# Shaping a nanobody to a bacterial DUF3291 protein

The surface covered by this nanobody, on a bacterial DUF3291 domain-containing protein, has two main parts. Helices present tyrosine and aliphatic side chains alongside arginines and lysine. Neighbouring loops offer a phenylalanine, small hydroxyl-bearing residues and backbone groups available for hydrogen bonding.

Target sequence: MTDYHLAELNIARFRLPMADPVNADFVNALDRVNALADGSEGFVWRLTGDAGNAMDIHAFADPNVAINMSVWRDIDALAAYTYRNPEHLAIMRRRKEWFEKMELSVVLWWVPAGHIPTVAEAIDRLERLRRTGPHAEAFTFSRPFPAPGQEAPEPVLDSCA

Starting nanobody: QVQLVESGGSLVQPGGSLRLSCAASGRSISGYIIGWFRQAPGKEREFVAAIIVSIGLTNYADSAKGRFTLSRDNTKNTVYLQMNSLKPDDTAVYYCAADSVDLGPLGLLEPEYWGQGTQVTVSS

This is the structural model for those sequences.
Amino acid sequence: MTDYHLAELNIARFRLPMADPVNADFVNALDRVNALADGSEGFVWRLTGDAGNAMDIHAFADPNVAINMSVWRDIDALAAYTYRNPEHLAIMRRRKEWFEKMELSVVLWWVPAGHIPTVAEAIDRLERLRRTGPHAEAFTFSRPFPAPGQEAPEPVLDSCA
Amino acid sequence: QVQLVESGGSLVQPGGSLRLSCAASGRSISGYIIGWFRQAPGKEREFVAAIIVSIGLTNYADSAKGRFTLSRDNTKNTVYLQMNSLKPDDTAVYYCAADSVDLGPLGLLEPEYWGQGTQVTVSS
Repeated sequence: MTDYHLAELNIARFRLPMADPVNADFVNALDRVNALADGSEGFVWRLTGDAGNAMDIHAFADPNVAINMSVWRDIDALAAYTYRNPEHLAIMRRRKEWFEKMELSVVLWWVPAGHIPTVAEAIDRLERLRRTGPHAEAFTFSRPFPAPGQEAPEPVLDSCA
Repeated sequence: QVQLVESGGSLVQPGGSLRLSCAASGRSISGYIIGWFRQAPGKEREFVAAIIVSIGLTNYADSAKGRFTLSRDNTKNTVYLQMNSLKPDDTAVYYCAADSVDLGPLGLLEPEYWGQGTQVTVSS
């Protein structure tokens, strides 16, 4: 029996370079927010550079594009950290002060337990999502998919109209 | 685009209960984080509770924990806020708000869609 964990990549583009004073509150909060993730139920791993966060990882030609990646036991664990943590929410409600709006900037996919995704793997998953829309190998919070080989209800289609 | 209409606000005595409804139209709620904010006179709007509709995950402000419960009914395209043990400090206009969950965790932090609000008054 193969257990799976949930990988998540998000990207964001700073409106002004990261060192600009306008970004100070975001930059100063990183260690605290990351420590909350590290201590969260279901946390497995996060991408880090030399300073213990992902801000010095340059995966794109645009130096203002930041990348964050993490691995969680499942979507409930990731969502609980994201939406139940008041300190994380406080930073996220200010995100438009620092970052441009970006379409399809978050992708989810399953990895075998113990597998640590690479940046190249994660970018490939984001590109798949952008090309084909949500599917079992690259999806979103609004259209989640179960881990390979797991029984789950069919996803509810967004077809209210 | 999604349109939101709140209902259920009224005058109630301390200790009482109310259920607020947020009926959505135009789009299925399953693609959204839907939540409630409230604004008392002379105060800033504050977060009360939110639900990621697709997975059913809820989050509550400290002032709401243990007293308020979110639920959803996808067939009615509606989210409910059950409010129990109401206190005078809960008096406010309550707003339903929505943001797309697919814009990442930025969703309900600056909600794109708002209802018109429903008044809740808790007084003797």

All structures and binding outcomes here come from computer prediction, not measurement. Numbering is sequential along each chain and follows no antibody scheme.

The binder starts with I33 of CDR1 against target Y83. CDR2 covers the target's helical stretch from I75 to R84 and reaches the loop at F141, while CDR3 spans from that loop to target L89 through K96. Each step mutates the parent, meaning the best design so far.

## Step 1: V101P

Binder V101, in CDR3, rests against target F141 and S142. What V101P produces is much tighter predicted binding, and the variant becomes the parent.

Proline keeps both contacts, and its backbone now hydrogen-bonds to target Y83. Binder P105 also meets Y83, and binder S54 and I55 reach target P144. Because its ring restricts the backbone, proline probably holds CDR3 in a shape that suits this surface.

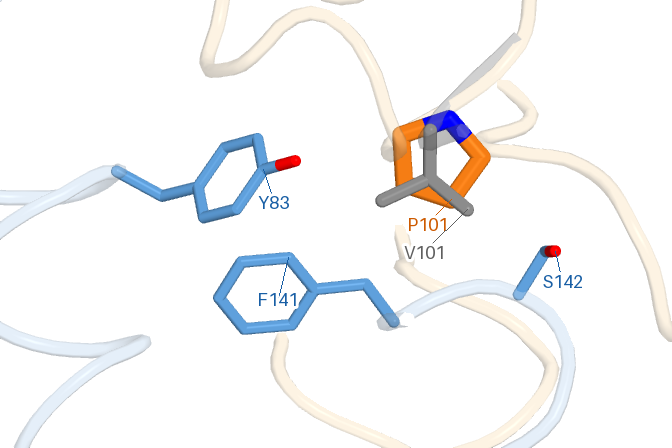
V101P beside target Y83, F141 and S142, with the old side chain gray, the new one orange and target residues blue. Each close-up shows one of several predicted models, with close polar atoms joined by dashes; the text follows the consensus of the predictions, so the two can differ.

## Step 2: L109D

L109 in CDR3 lies against target L89 and R93. The L109D variant shows reduced predicted binding, so the parent stays.

Aspartate still touches R93 but loses L89, and binder G104 loses its backbone hydrogen bond to target Y83. No salt bridge appears despite the adjacent arginine, so the mutation seems to surrender nonpolar contact without compensation.

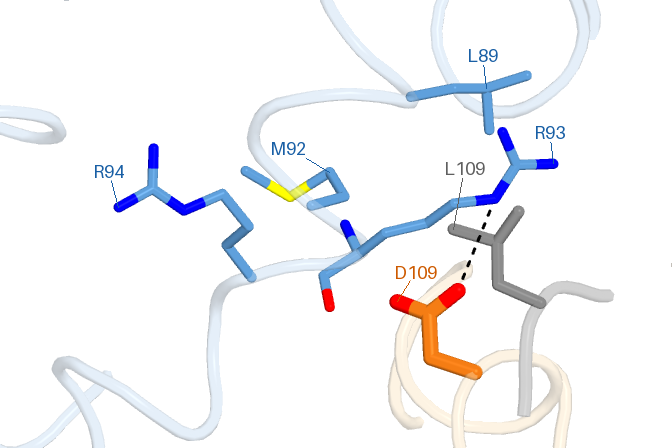
L109D near target L89, M92 and R93.

## Step 3: I52F/T58R/P101R/G104N

In CDR2, I52 touches target Y83 and the T58 backbone hydrogen-bonds to target R84. In CDR3, the P101 and G104 backbones both bond to Y83, and P101 also touches target F141 and S142. Together, the mutations make for a far worse predicted binder and are discarded.

The variant cannot be placed reliably on the target. Enlarging all four residues may crowd the region around Y83, but no single mutation can be blamed.

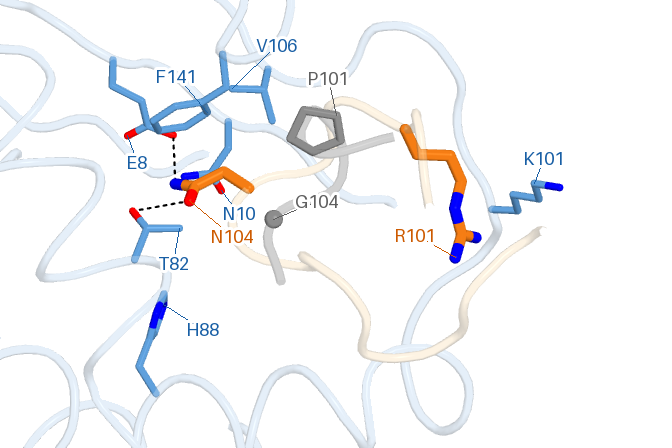
G104N and P101R with target T82, H88, V106 and F141.

## Step 4: S54D/I55E/N59K/L108M

In CDR2, S54 and N59 hydrogen-bond to the backbones of target F141 and Y83 respectively, and I55 touches target I75 and P144. L108 in CDR3 meets target L89. The modelled interaction loses much of its strength against the parent, which is retained.

Again, no dependable bound arrangement emerges. Three new charges at sites of neutral hydrogen bonding and nonpolar contact could be costly to bury, though their effects cannot be separated.

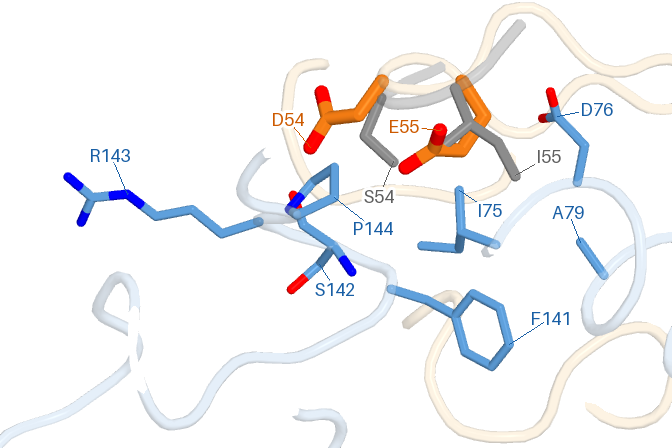
I55E and S54D, laid onto the parent's pose, near target I75, F141, S142 and P144.

## Step 5: L106I

In the parent, L106 of CDR3 only grazes target R95. The L106I variant is about equal to the parent in predicted binding and is not kept.

Isoleucine sits more fully against R95, and binder E110 regains close contact with target K96. These contacts with long, flexible side chains apparently add little.

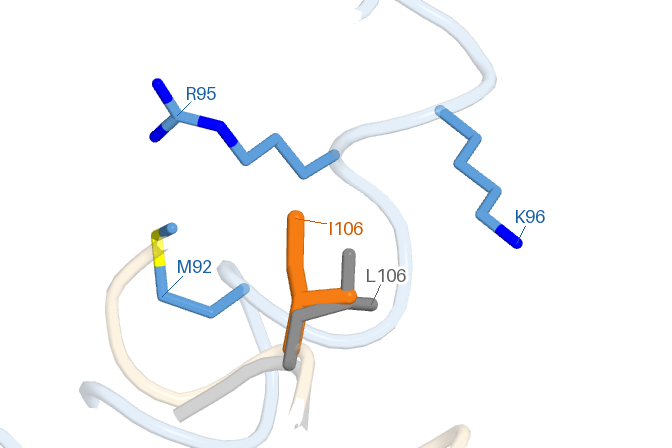
L106I beside target M92, R95 and K96.

## Step 6: G31L/I52L/L103N/E110D

G31 in CDR1 brushes target S142, and I52 in CDR2 touches target Y83. In CDR3, L103 has only marginal contact with target M92, M102 and S105, while E110 forms a salt bridge with target K96. This combination produces tighter predicted binding and becomes the parent.

The binder shifts. Its N103 touches target E103 and hydrogen-bonds to the backbone of target L104, and the backbones of binder D102, N103 and G104 all bond to target S105. Binder L31 reaches target R143, L52 adds target F141, D99 pairs with target R95, and D110 keeps the K96 bridge. Binder P101 gives up its bond to Y83. The new hydrogen-bond network plausibly drives the gain, but the credit belongs to the set as a whole.

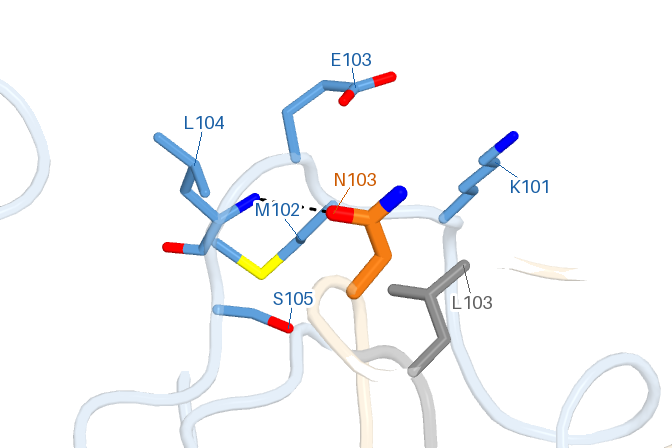
L103N alongside target K101 through S105.

## Step 7: L106I

In the new parent, binder L106 rests against target R95. The L106I variant shows essentially unchanged predicted binding, and leucine stays.

This time isoleucine contacts target T82 and Y83. With the same result in two backgrounds, the position appears indifferent to which isomer it carries.

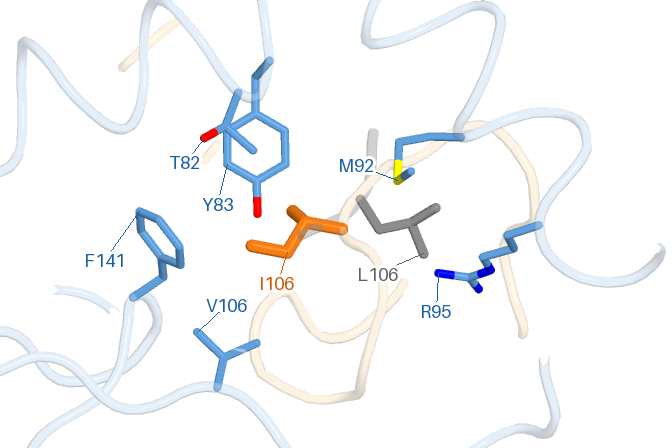
L106I among target T82, Y83, M92 and R95.

## Step 8: D102K

D102 in CDR3 hydrogen-bonds through its side chain to target T140 and S142, and through its backbone to the backbones of target S105 and V106. D102K makes for a far worse binder in the prediction and is dropped.

Lysine merely skims target L104 and V106. The binder moves, also losing its D99 bridge to target R95 and its G104 bond to S105. A short carboxylate can accept hydrogen bonds from hydroxyls and backbone amides, which the long, positive lysine side chain cannot. Aspartate therefore probably anchors this stretch of CDR3.

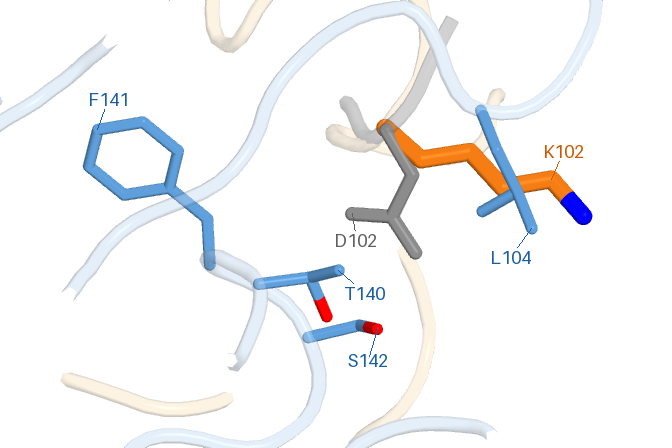
D102K with target L104, T140, F141 and S142.

## Step 9: T58L

T58 in CDR2 holds target R84 through a backbone hydrogen bond. With T58L, the computed interaction loses strength against the parent, so threonine remains.

The bond survives and leucine reaches target D158, but neighbouring binder L57 loses target A80. The small, β-branched threonine may support the local conformation better than a larger residue does.

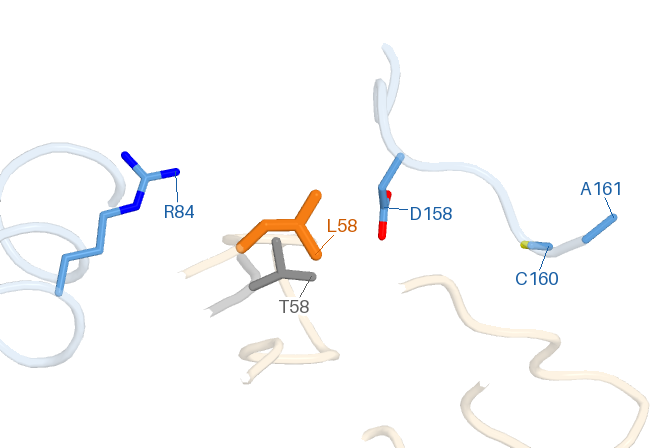
T58L near target R84, D158 and C160.

## Step 10: D110S

D110 in CDR3 lies against target K96 and forms a salt bridge with it. The D110S variant is predicted to bind much like the parent and is not adopted.

Serine keeps the contact without the charge pairing. The bridge seems to be worth little, as is common where water competes for both charges.

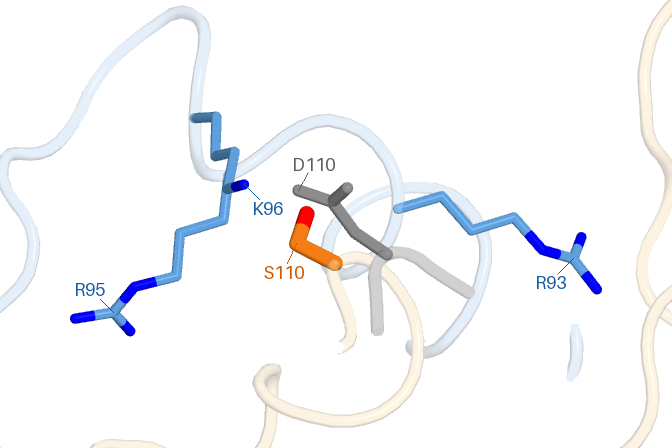
D110S beside target R93, R95 and K96.

## Step 11: I33L

I33 in CDR1 leans on target Y83. What I33L produces is essentially unaltered predicted binding, and the parent stands.

Leucine meets the same tyrosine, suggesting that either aliphatic shape can cover it.

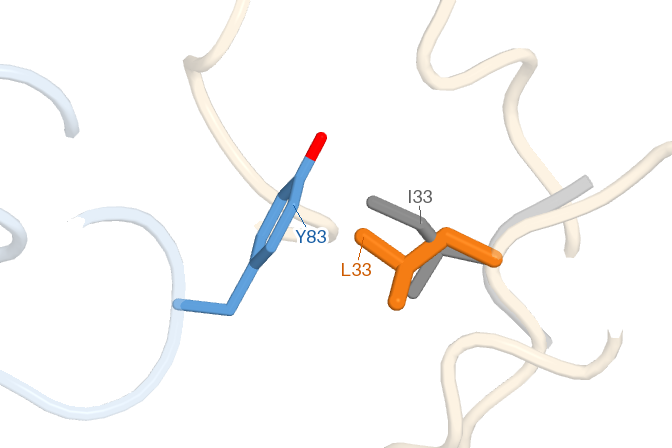
I33L against target Y83.

## Step 12: L57I/D99Q/P101W/L109Y

L57 in CDR2 covers target A79, A80 and R84. In CDR3, D99 pairs with target R95, P101 touches target F141 and S142, and L109 touches target L89 and R93. The variant shows greatly reduced predicted binding and is set aside.

Its placement is too uncertain to assign contacts. Losing the proline's constraint, removing a charge and adding aromatic bulk could each contribute.

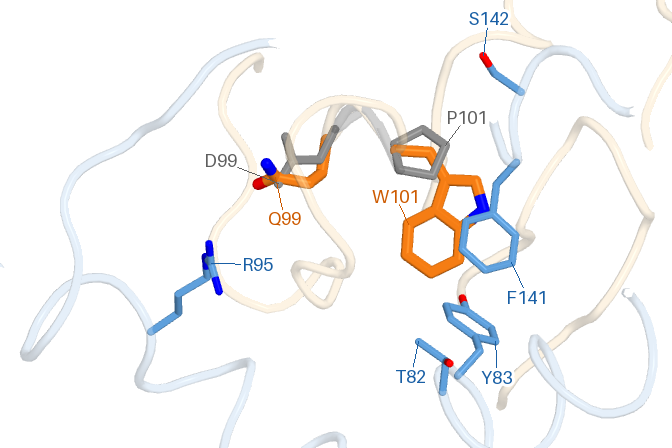
P101W and D99Q with target Y83, R95, F141 and S142.

## Step 13: L31V/S54R/G56S/D99E

Binder L31 touches target R143, while S54 bonds to the backbone of target F141 and lies against S142 and P144. G56 in CDR2 has no stable partner, and D99 bridges to target R95. These mutations make for a far worse predicted binder, so none is kept.

Binder R54 retains only P144, V31 loses R143, and S56 finds no partner, although E99 preserves the bridge. Binder L52 and I55 also lose target F141 and I75 respectively. CDR2 appears to be unseated, perhaps by the bulky arginine or the loss of glycine's flexibility.

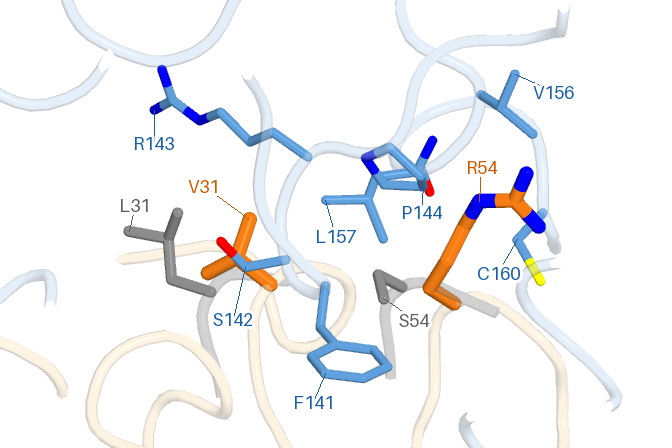
S54R and L31V near target F141 through P144.

## Step 14: L31P/G56Q/G104M/D110Y

Binder L31 meets target R143, and G56 makes no lasting contact. In CDR3, the G104 backbone bonds to target S105 and D110 pairs with target K96. The modelled interaction loses a great deal of strength, and the parent is retained.

Binder P31 loses R143, Q56 remains unengaged, M104 keeps the backbone bond, and Y110 lies against target R93 and K96 without a salt bridge. These contacts hardly explain so large a drop, since that bridge was dispensable in step 10. Replacing two glycines and introducing a proline may strain the loops.

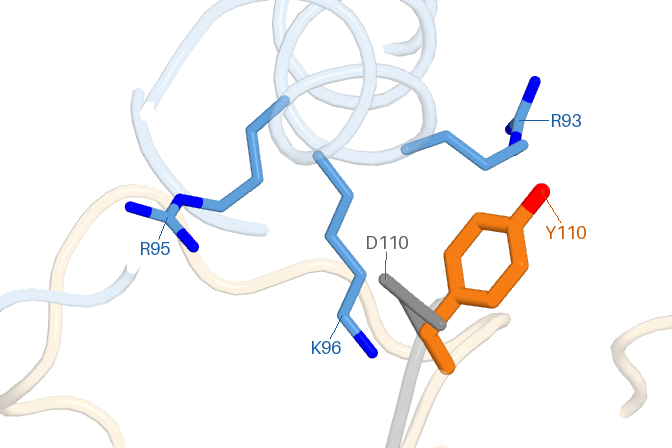
D110Y beside target R93, R95 and K96.

## Step 15: T58Y

Binder T58 still contacts target R84 through its backbone. The T58Y variant is expected to be a weaker binder than the parent and is not carried forward.

The hydrogen bond persists, and binder I55 and L57 even gain target P144 and Y83 respectively. The contacts do not explain the loss, but as with leucine, a larger side chain seems less suitable here.

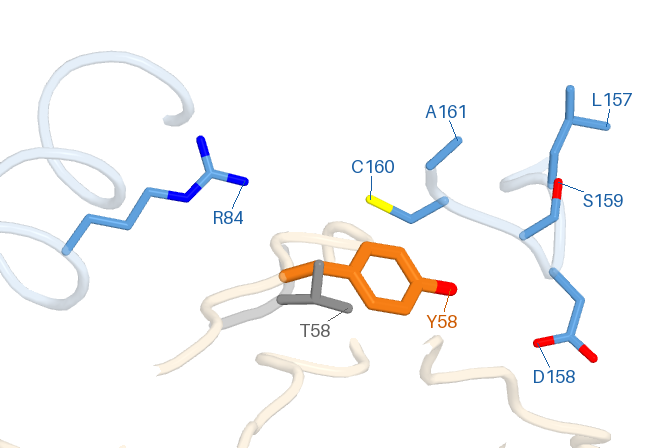
T58Y near target R84 and L157 through A161.

## Step 16: P111L

P111, late in CDR3, has no consistent contact with the target. P111L produces tighter predicted binding, and the variant becomes the parent.

Leucine makes no steady contact either. Binder P105 gains target M92, while L52 loses target Y83 and D110 exchanges target K96 for R95. The effect is probably indirect, with removal of the proline allowing the loop to settle differently.

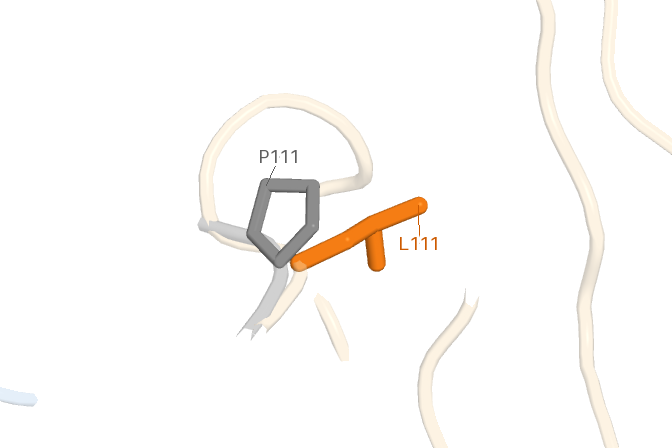
P111L, with no target residue close enough to be drawn.

## Step 17: I55L/T58E/P105L/G107M

In CDR2, I55 touches target I75 and T58 bonds to target R84. In CDR3, P105 sits against target H88 and M92, and G107 lightly brushes target L89, M92, R93 and R95. The variant shows sharply reduced predicted binding and is discarded.

Binder L55 adds target P144 and M107 meets M92, but L105 moves to target N10 and T82. Binder E58 loses the R84 bond, and L57 loses target A80. Both loops seem disturbed, although no mutation's share is isolated.

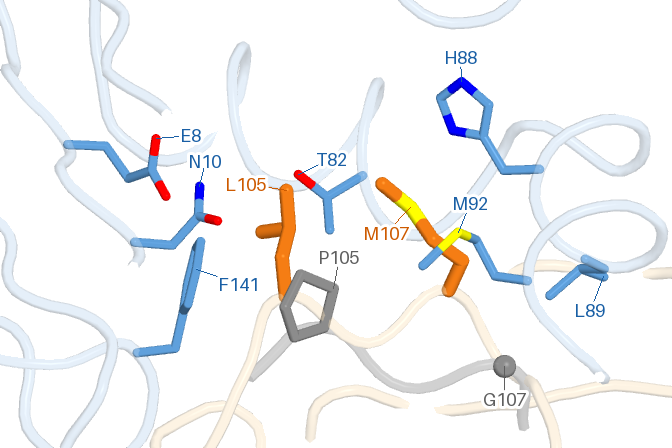
P105L and G107M among target N10, T82, H88 and M92.

## The resulting design: G31L/I52L/V101P/L103N/E110D/P111L

The best design is the variant from step 16, which also carries the mutations of steps 1 and 6. It is predicted to bind far better than the starting nanobody, and its interface is modelled with confidence.

Final sequence: QVQLVESGGSLVQPGGSLRLSCAASGRSISLYIIGWFRQAPGKEREFVAAILVSIGLTNYADSAKGRFTLSRDNTKNTVYLQMNSLKPDDTAVYYCAADSPDNGPLGLLDLEYWGQGTQVTVSS

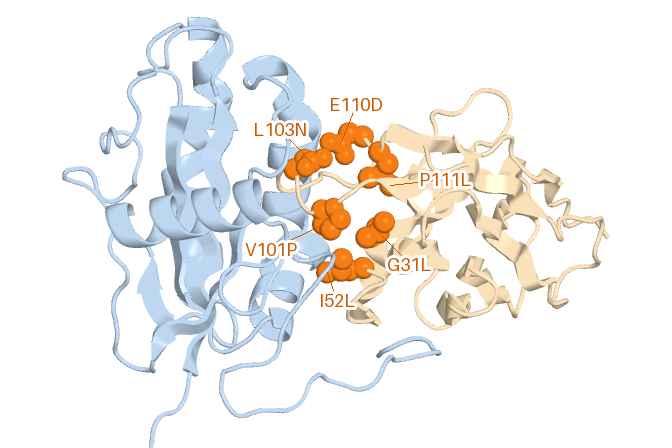
The whole final complex, with the target pale blue, the binder pale orange and side chains that differ from the start as orange spheres.

## What this target wants from a binder

The predictions favor a CDR3 that hydrogen-bonds along target L104 to V106. Proline at binder position 101, against target F141, is the clearest single gain. Aspartate at 102 ties this segment to target T140 and S142, and lysine there is strongly disfavored. Binder N103 and G104 extend the network, though neither is tested alone. Nonpolar binder P105, L108 and L109 cover the target's helical patch from H88 to R93, and aspartate suits position 109 less well than leucine. Leucine is also preferred to proline at binder position 111, despite lacking a steady contact.

In CDR2, the favored design uses aliphatic L52, I55 and L57 against target F141, I75 and the A79/A80 pair respectively. Neutral, polar S54 and N59 bond to the target backbone, and threonine at 58 does better than leucine or tyrosine.

Binder positions 33 and 106 accept leucine or isoleucine, and 110 tolerates serine in place of aspartate. The predictions argue against combinations that bring charge or bulk to close contacts or replace loop glycines, and against assuming that an added contact is an improvement.